# Nanobody substitutions against a Geobacter STAS/SEC14 domain protein

Target, a STAS/SEC14 domain-containing protein from Geobacter sp. FeAm09: MTILPHVHDTRSLTVFTAKGELTFDGQMAALRDFYNGTPTADVIWDLRMTSGNRISVVELRKIVVFIKQYADRRPPGRTALVSADNLDFGWGRVVEMYAEIENLPWHIRTFSSMSEATRWING

Starting nanobody (VHH): QVQLQESGGGLVQAGGSLRLSCTASGRTSDLGAMGWFRQAPGKEREFVATVILLFGRTDYADSVKGRFTISRDNAKNTVYLQMNSLKPEDTAVYYCAASTNFFLTKEEYVAYWGQGTQVTVSS

Modelled complex:
């Protein structure tokens, strides 16, 4: 799995592009790099090139614990997930529902295209 | 480890109904989804229905949509498959399945299998 950050300083935006199978280790590496640097207010996860998802329930709980530990370091903003998966049942929908139940501090939404996600981030 | 125990199979005439049950025991807090697959004689095992345990979202194979309903009772660690308007083509061994992630529409996501219960639909 490859996740490549790209920061748009003029918009306070980080875009992660994921390829291959999503894994816990890959996700955590990207999050650690993001929060150990200078976190941007807005984030897009471009998951359109992913081929699968290996992240378990236990691993998602660990990701949430990590994110909550760093909640105050990230300015208020939005997180967009862009996925080719079925929006009603896919990974993006799971993340949205889990974020709502766990009261995560950022607005998280899932989109099927980068243009929709970018419009929402800028809106 | 997780153990799955099915019940409720049997013989029924076409147009009839059956309700299958599957109870999970062991480390059930690690489960993200439960569901059903089936294998007719001489055919590959195929997905039937799934439910995401935390959120209650469901998905079905096209061949059973509108006739079968999956539901859950989290207090009992049990899922049910209500099978209505049964057809001879529904004759198969039905397997309970569980996943440690949130996806159960493909065999590759199955972490635990039940032993199977026979459903026979006579014309």
């Amino acid at each position: 799995m490859t996740i490549l950050p790209h920061v748009h300083d003029t918009r306070s935006l980080t875009v992660f592009t994921a390829k291959g199978e999503l894994t816990f280790d890959g996700q955590m590496a990207a999050l650690r790099d993001f929060y150990n640097g200078t976190p941007t207010a807005d984030v897009i996860w471009d998951l359109r090139m992913t081929s699968g998802n290996r992240i378990s329930v236990v691993e998602l709980r660990k990701i949430v614990v990590f994110i909550k530990q760093y909640a105050d370091r990230r300015p208020p903003g939005r997180t967009a997930l862009v996925s080719a998966d079925n929006l009603d049942f896919g990974w993006g929908r799971v993340v949205e529902m889990y974020a709502e139940i766990e009261n995560l501090p950022w607005h998280i939404r899932t989109f099927s295209s980068m243009s929709e996600a970018t419009r929402w981030i800028n809106g | 480890q997780v153990q799955l125990q099915e019940s409720g199979g049997g013989l029924v005439q076409a147009g009839g109904s059956l309700r299958l049950s599957c109870t999970a025991s062991g480390r059930t807090s690690d489960l993200g989804a439960m569901g059903w697959f089936r294998q007719a004689p001489g055919k590959e095992r195929e997905f039937v229905a799934t439910v995401i345990l935390l959120f209650g979202r469901t998905d079905y194979a096209d061949s059973v949509k509108g006739r079968f309903t999956i539901s859950r009772d989290n207090a009992k660690n049990t899922v049910y498959l209500q099978m209505n308007s049964l057809k001879p083509e529904d004759t198969a061994v039905y397997y309970c399945a569980a996943s440690t992630n949130f996806f159960l529409t493909k065999e590759e996501y199955v972490a635990y299998w039940g032993q199977g219960t026979q459903v026979t639909v006579s014309s």

Residues are numbered sequentially along each chain, without an antibody numbering scheme. The site comprised two largely helical stretches of the target, Val57 to Arg61 and Asn86 to Tyr98, together with loop residues Glu21 and Gly52 to Ser56.

Every structure and binding outcome described here was computed, and none was measured. Each design was made from, and compared with, the best sequence so far, called the parent sequence.

## 1. D30P

Binder Asp30, in CDR1, lay against target Val58. Proline was predicted to leave binding about the same, and was not kept. It only grazed target Val57 and Val58. Binder Ser29 lost its backbone hydrogen bond to target Arg61, while binder Phe103 gained contact with target Phe89.

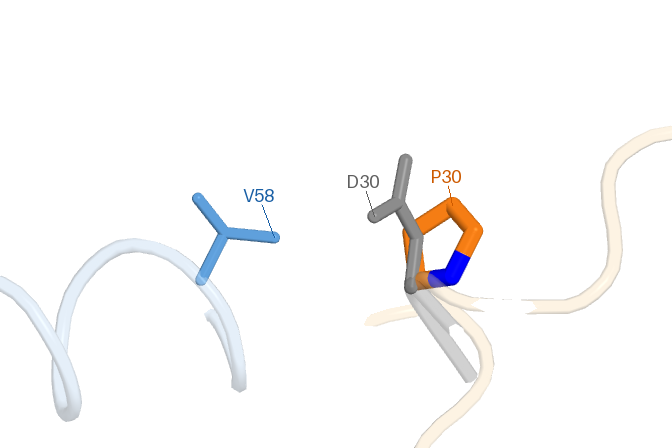
D30P beside target Val58, with the old side chain gray, the new one orange and target residues blue. The close-ups each come from a single predicted structure, whose polar contacts are dashed; some don't hold up in repeat predictions, and the text doesn't count them.

## 2. L31I

Leu31 of the binder's CDR1 brushed target Val57. Its isomer isoleucine made no appreciable difference to predicted binding and was set aside. Contact remained marginal.

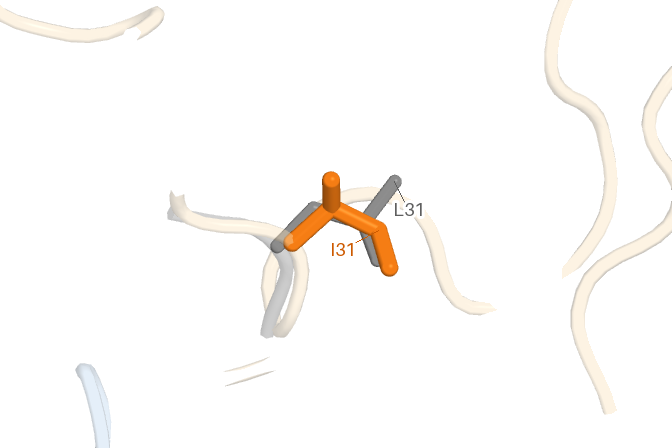
L31I, with no target residue near enough to draw.

## 3. F102W

In CDR3, binder Phe102 sat against a hydrophobic patch of target Val57, Leu60, Trp91 and Val94. With tryptophan, predicted binding held level, so phenylalanine stayed. The larger ring covered the same residues, apparently fitting without adding much.

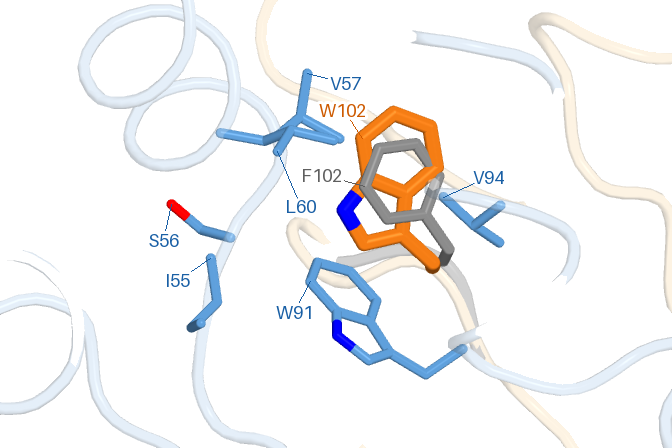
F102W among target Val57, Leu60, Trp91 and Val94.

## 4. F103H

The adjacent binder Phe103 contacted target Asn53, Gly90 and Trp91. Histidine was predicted to be neutral for binding and was not adopted. It hydrogen-bonded to the backbone of target Asn53, and salt bridges linked binder Asp30 and Glu108 to target Arg61 and Arg54, respectively. These polar gains may have offset the lost packing.

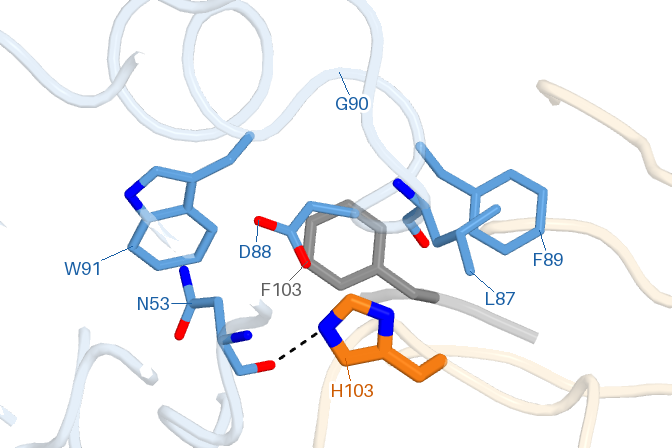
F103H near target Asn53, Gly90 and Trp91.

## 5. F55V

Binder Phe55, in CDR2, rested on target Val94, Met97, Tyr98 and Ile101. Valine was predicted to boost binding, and this design became the parent sequence. Val55 met target Gly90, Arg93 and Val94. Binder Ile52 and Arg57 also reached target Gly90, and binder Asp30 formed a salt bridge with target Arg61. The smaller side chain probably let CDR2 settle closer to the helix, where glycine leaves room for an approaching loop.

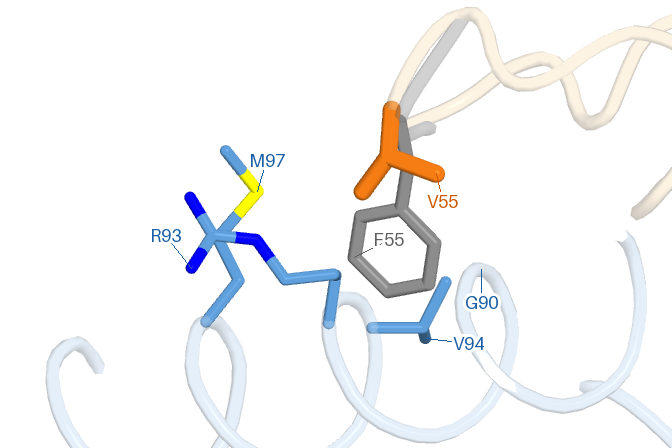
F55V with target Gly90, Arg93, Val94 and Met97, the old binder overlaid on the new pose.

## 6. I52L

Binder Ile52, also in CDR2, now touched target Leu87 and Gly90. Leucine was predicted to diminish binding and was dropped. It contacted target Phe89 and Gly90 instead, while binder Arg57, Asp59 and Phe103 lost contact with target Gly90, Leu87 and Trp91, respectively. Moving the side chain's branch point may have disturbed a close fit.

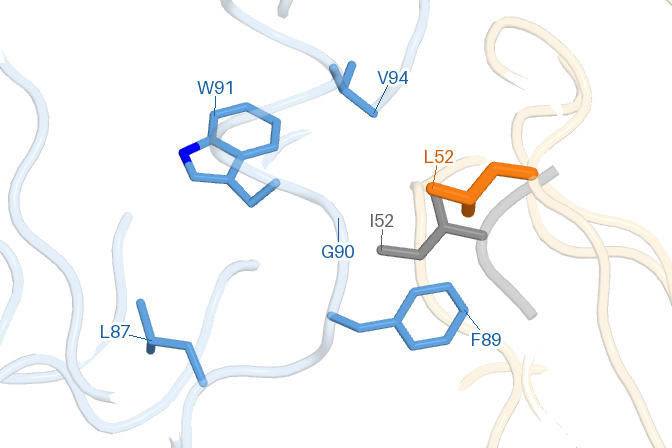
I52L near target Leu87, Phe89 and Gly90.

## 7. Y109T

Tyr109 in the binder's CDR3 hydrogen-bonded to target Glu21 and lay against target Arg54. Predicted binding scarcely changed with threonine, and tyrosine was retained. Thr109 had no stable contact. Binder Glu108 lost its salt bridge to target Arg54 but also left the like-charged target Glu21, which may have partly compensated.

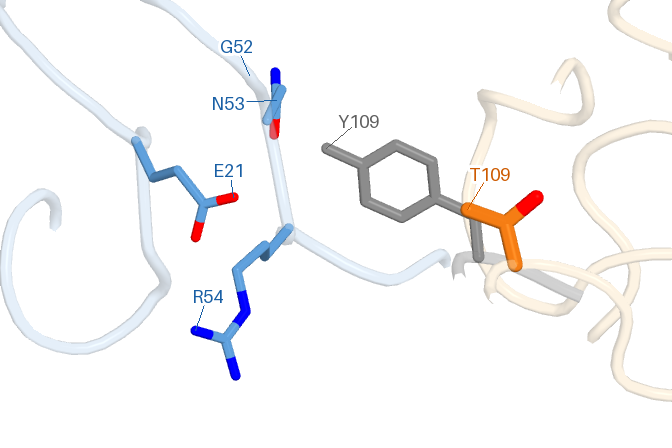
Y109T near target Glu21 and Arg54.

## 8. G32F

Binder Gly32, in CDR1, made only glancing contact with target Val57. Phenylalanine was predicted to diminish binding sharply and was discarded. The complex could not be modelled reliably, so no new contacts could be assigned. A bulky ring may have crowded the interface or distorted the loop.

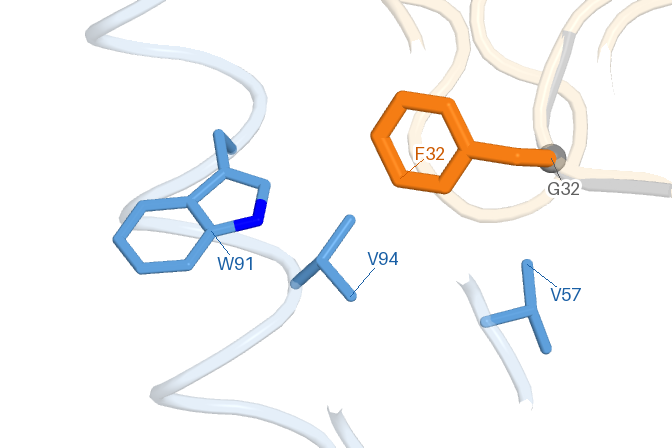
G32F with target Val57, Trp91 and Val94, the variant overlaid on the earlier pose.

## 9. S29E

Binder Ser29 formed a backbone hydrogen bond with target Arg61. Glutamate had little predicted effect on binding, and the parent sequence stood. Despite its complementary charge, Glu29 made no salt bridge and merely skimmed target Val57. The hydrogen bond disappeared, as did contact between binder Leu54 and target Tyr98, suggesting that neither was essential.

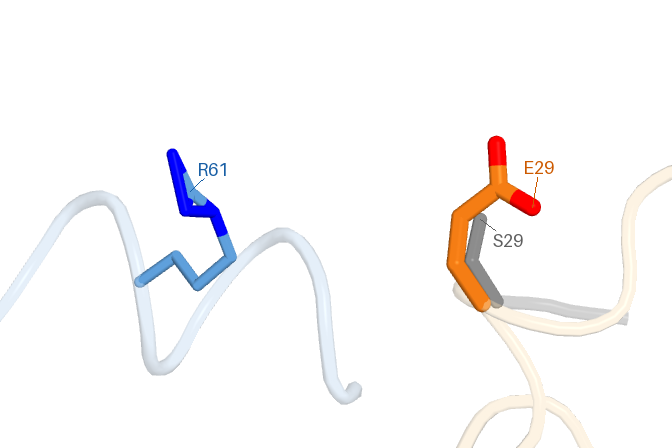
S29E beside target Arg61.

## 10. T100N

Binder Thr100, in CDR3, shared a backbone-to-backbone hydrogen bond with target Val57. Asparagine was predicted neither to boost nor to diminish binding, and was not kept. The bond, which required no side-chain atoms, persisted.

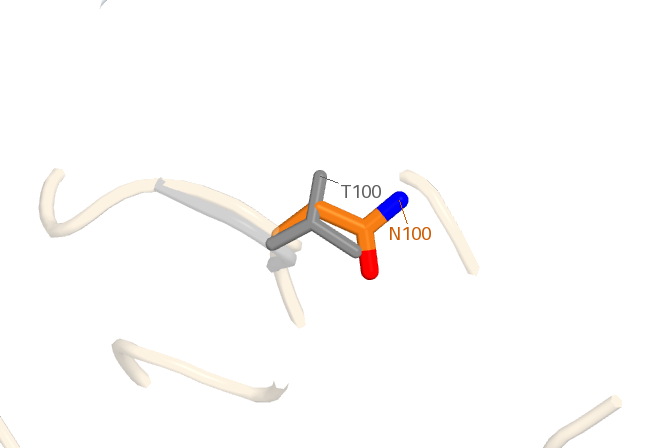
T100N, with no target residue within drawing range.

## 11. D30E

By this stage binder Asp30 both touched target Val58 and paired with target Arg61. Lengthening it to glutamate left predicted binding essentially unchanged, so aspartate remained. Glu30 lost both interactions and only brushed target Val57. As with proline earlier, this edge position seemed tolerant.

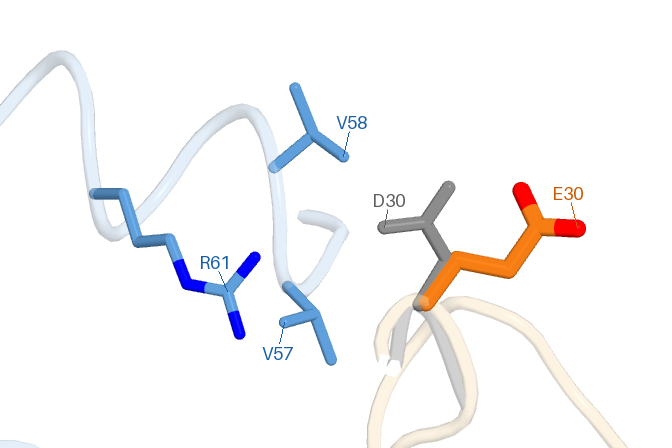
D30E near target Val57, Val58 and Arg61.

## 12. I52E

Binder Ile52, lying against target Leu87 and Gly90, was next changed to glutamate. The substitution was predicted to diminish binding greatly and was rejected. Glu52 hardly reached target Gly90 and Val94, and binder Arg57 and Asp59 again lost their contacts with target Gly90 and Leu87. A charge probably suited this nonpolar surface poorly, compounding the change of shape.

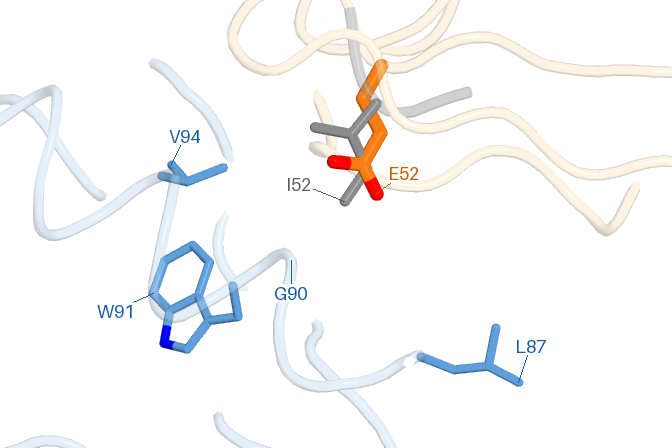
I52E among target Leu87, Gly90, Trp91 and Val94.

## 13. F103A

In the parent sequence, binder Phe103 contacted target Asn53, Leu87 and Trp91. Truncation to alanine was predicted to diminish binding, so phenylalanine stayed. Ala103 made no lasting contact, and binder Arg57, Asp59 and Tyr109 lost packing too. Given the earlier tolerance of histidine, the position seemed to need a side chain large enough to reach the target.

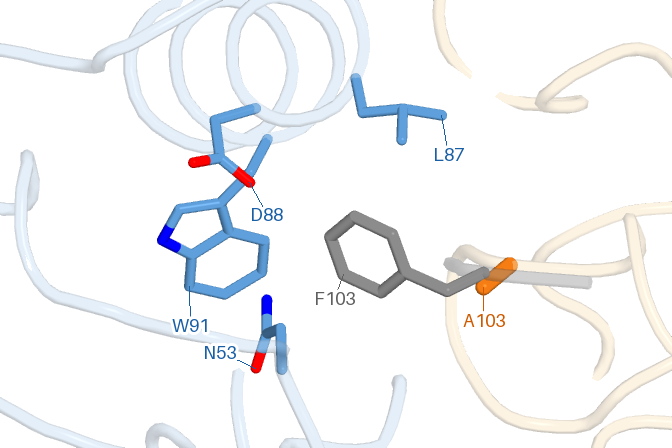
F103A near target Asn53, Leu87 and Trp91.

## 14. T100A

Binder Thr100, backbone-bonded to target Val57, was shortened to alanine. Predicted binding was much as before, and the substitution was not adopted. The hydrogen bond survived again, consistent with a position that contributed mainly through its backbone.

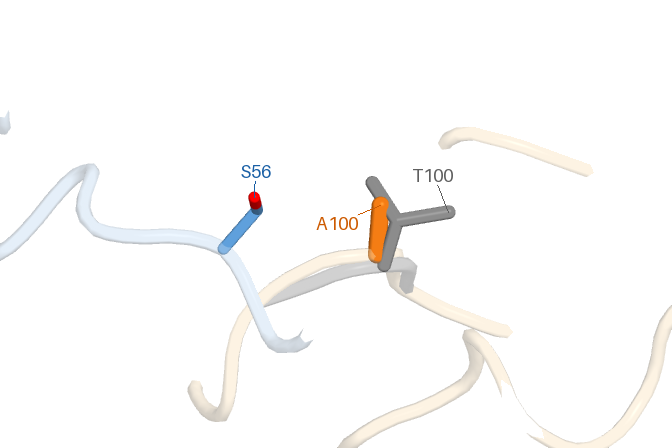
T100A beside target Ser56.

## 15. R57Y

Binder Arg57, in CDR2, hydrogen-bonded to target Asn86 and lay across that residue, Phe89 and Gly90. Tyrosine was predicted to boost binding and entered the parent sequence. It covered the same residues without the hydrogen bond to Asn86. A flat ring may have suited this surface better, and it also removed a positive charge that had been near target Arg93 in the starting design.

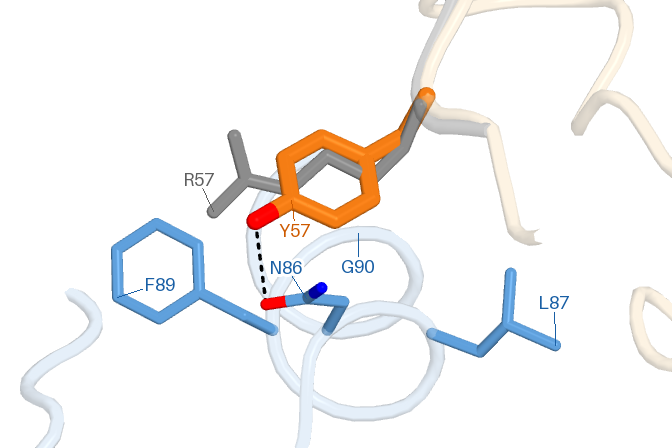
R57Y against target Asn86, Phe89 and Gly90.

## 16. N101L

Asn101 of the binder's CDR3 loosely bordered target residues Asn53 to Val57. With leucine, the design was predicted to boost binding and became the new parent sequence. Leu101 packed against target Arg54 and Ser56, and binder Phe103 gained contact with target Gly52. Leucine probably made use of the nonpolar portions of these polar loop residues.

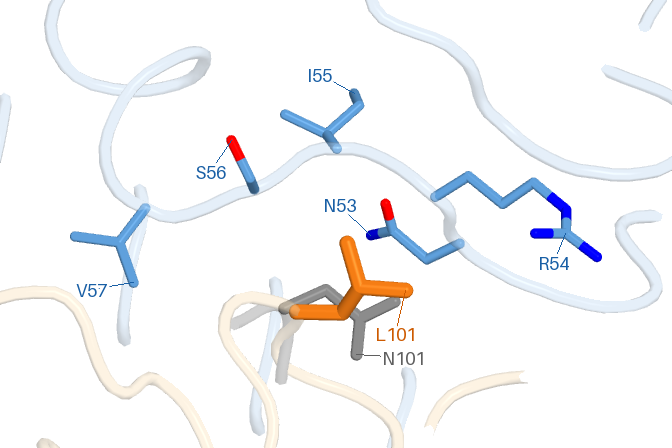
N101L alongside target Asn53 to Val57.

## 17. F102M

Binder Phe102, still against target Val57, Leu60, Trp91 and Val94, was replaced by methionine. This was predicted to diminish binding severely and was not kept. Met102 lost target Val94 but added Ser56 and a backbone hydrogen bond with Ile55. Binder Val55 and Tyr57 gained contacts, whereas binder Ser29 and Asp30 released target Arg61, and binder Thr50 left target Leu87. Since tryptophan had been tolerated, a broad, rigid ring probably held the pose better than a flexible chain.

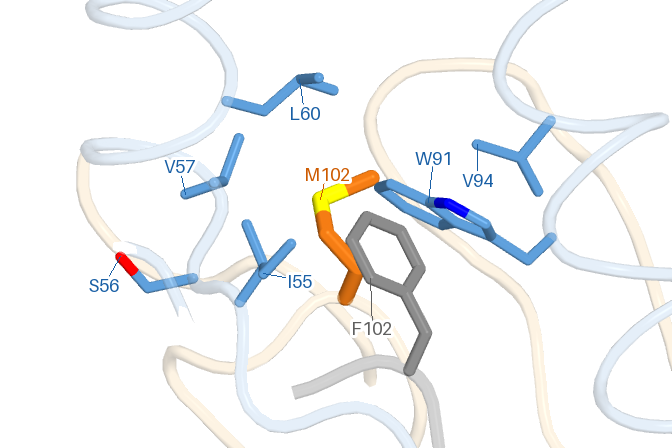
F102M with target Ile55, Ser56, Val57, Leu60, Trp91 and Val94.

## 18. L31F

Binder Leu31, in slight contact with target Val57, was enlarged to phenylalanine. Predicted binding stayed about level, and leucine was retained. Like isoleucine, the ring barely engaged the target.

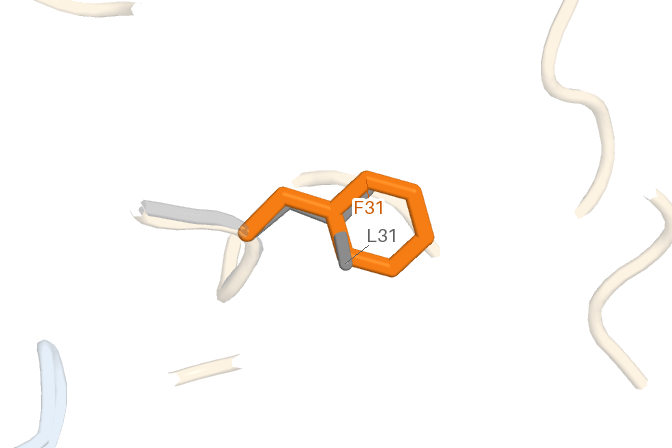
L31F, with no target residue close enough to show.

## Final design and target preferences

The best design carried F55V, R57Y and N101L: QVQLQESGGGLVQAGGSLRLSCTASGRTSDLGAMGWFRQAPGKEREFVATVILLVGYTDYADSVKGRFTISRDNAKNTVYLQMNSLKPEDTAVYYCAASTLFFLTKEEYVAYWGQGTQVTVSS

Its interface was modelled with confidence, and it was predicted to bind far better than the starting nanobody.

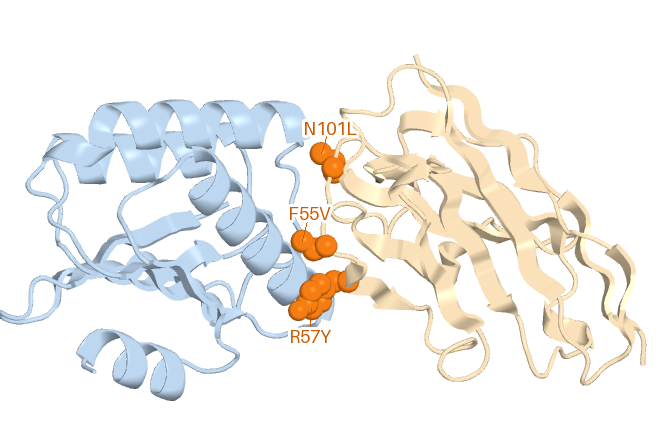
The final complex, with the target pale blue, the binder pale orange and the substituted side chains as orange spheres.

The predictions favored close, largely nonpolar packing by CDR2 and CDR3. Along the target helix around Gly90, they preferred isoleucine at binder position 52, compact valine at 55 and tyrosine at 57, which in the final model also hydrogen-bonded to target Arg93. In CDR3 they favored leucine at 101 against the target loop, an aromatic ring at 102 on target Val57, Leu60, Trp91 and Val94, and a ring-sized side chain at 103.

Binder position 100 supplied a backbone hydrogen bond with every side chain tried, and positions 29, 30, 31 and 109 accepted substitutions without predicted benefit. The changes to avoid, according to the predictions, were bulk at binder Gly32, altered branching or a negative charge at 52, and loss of the ring at 102 or 103.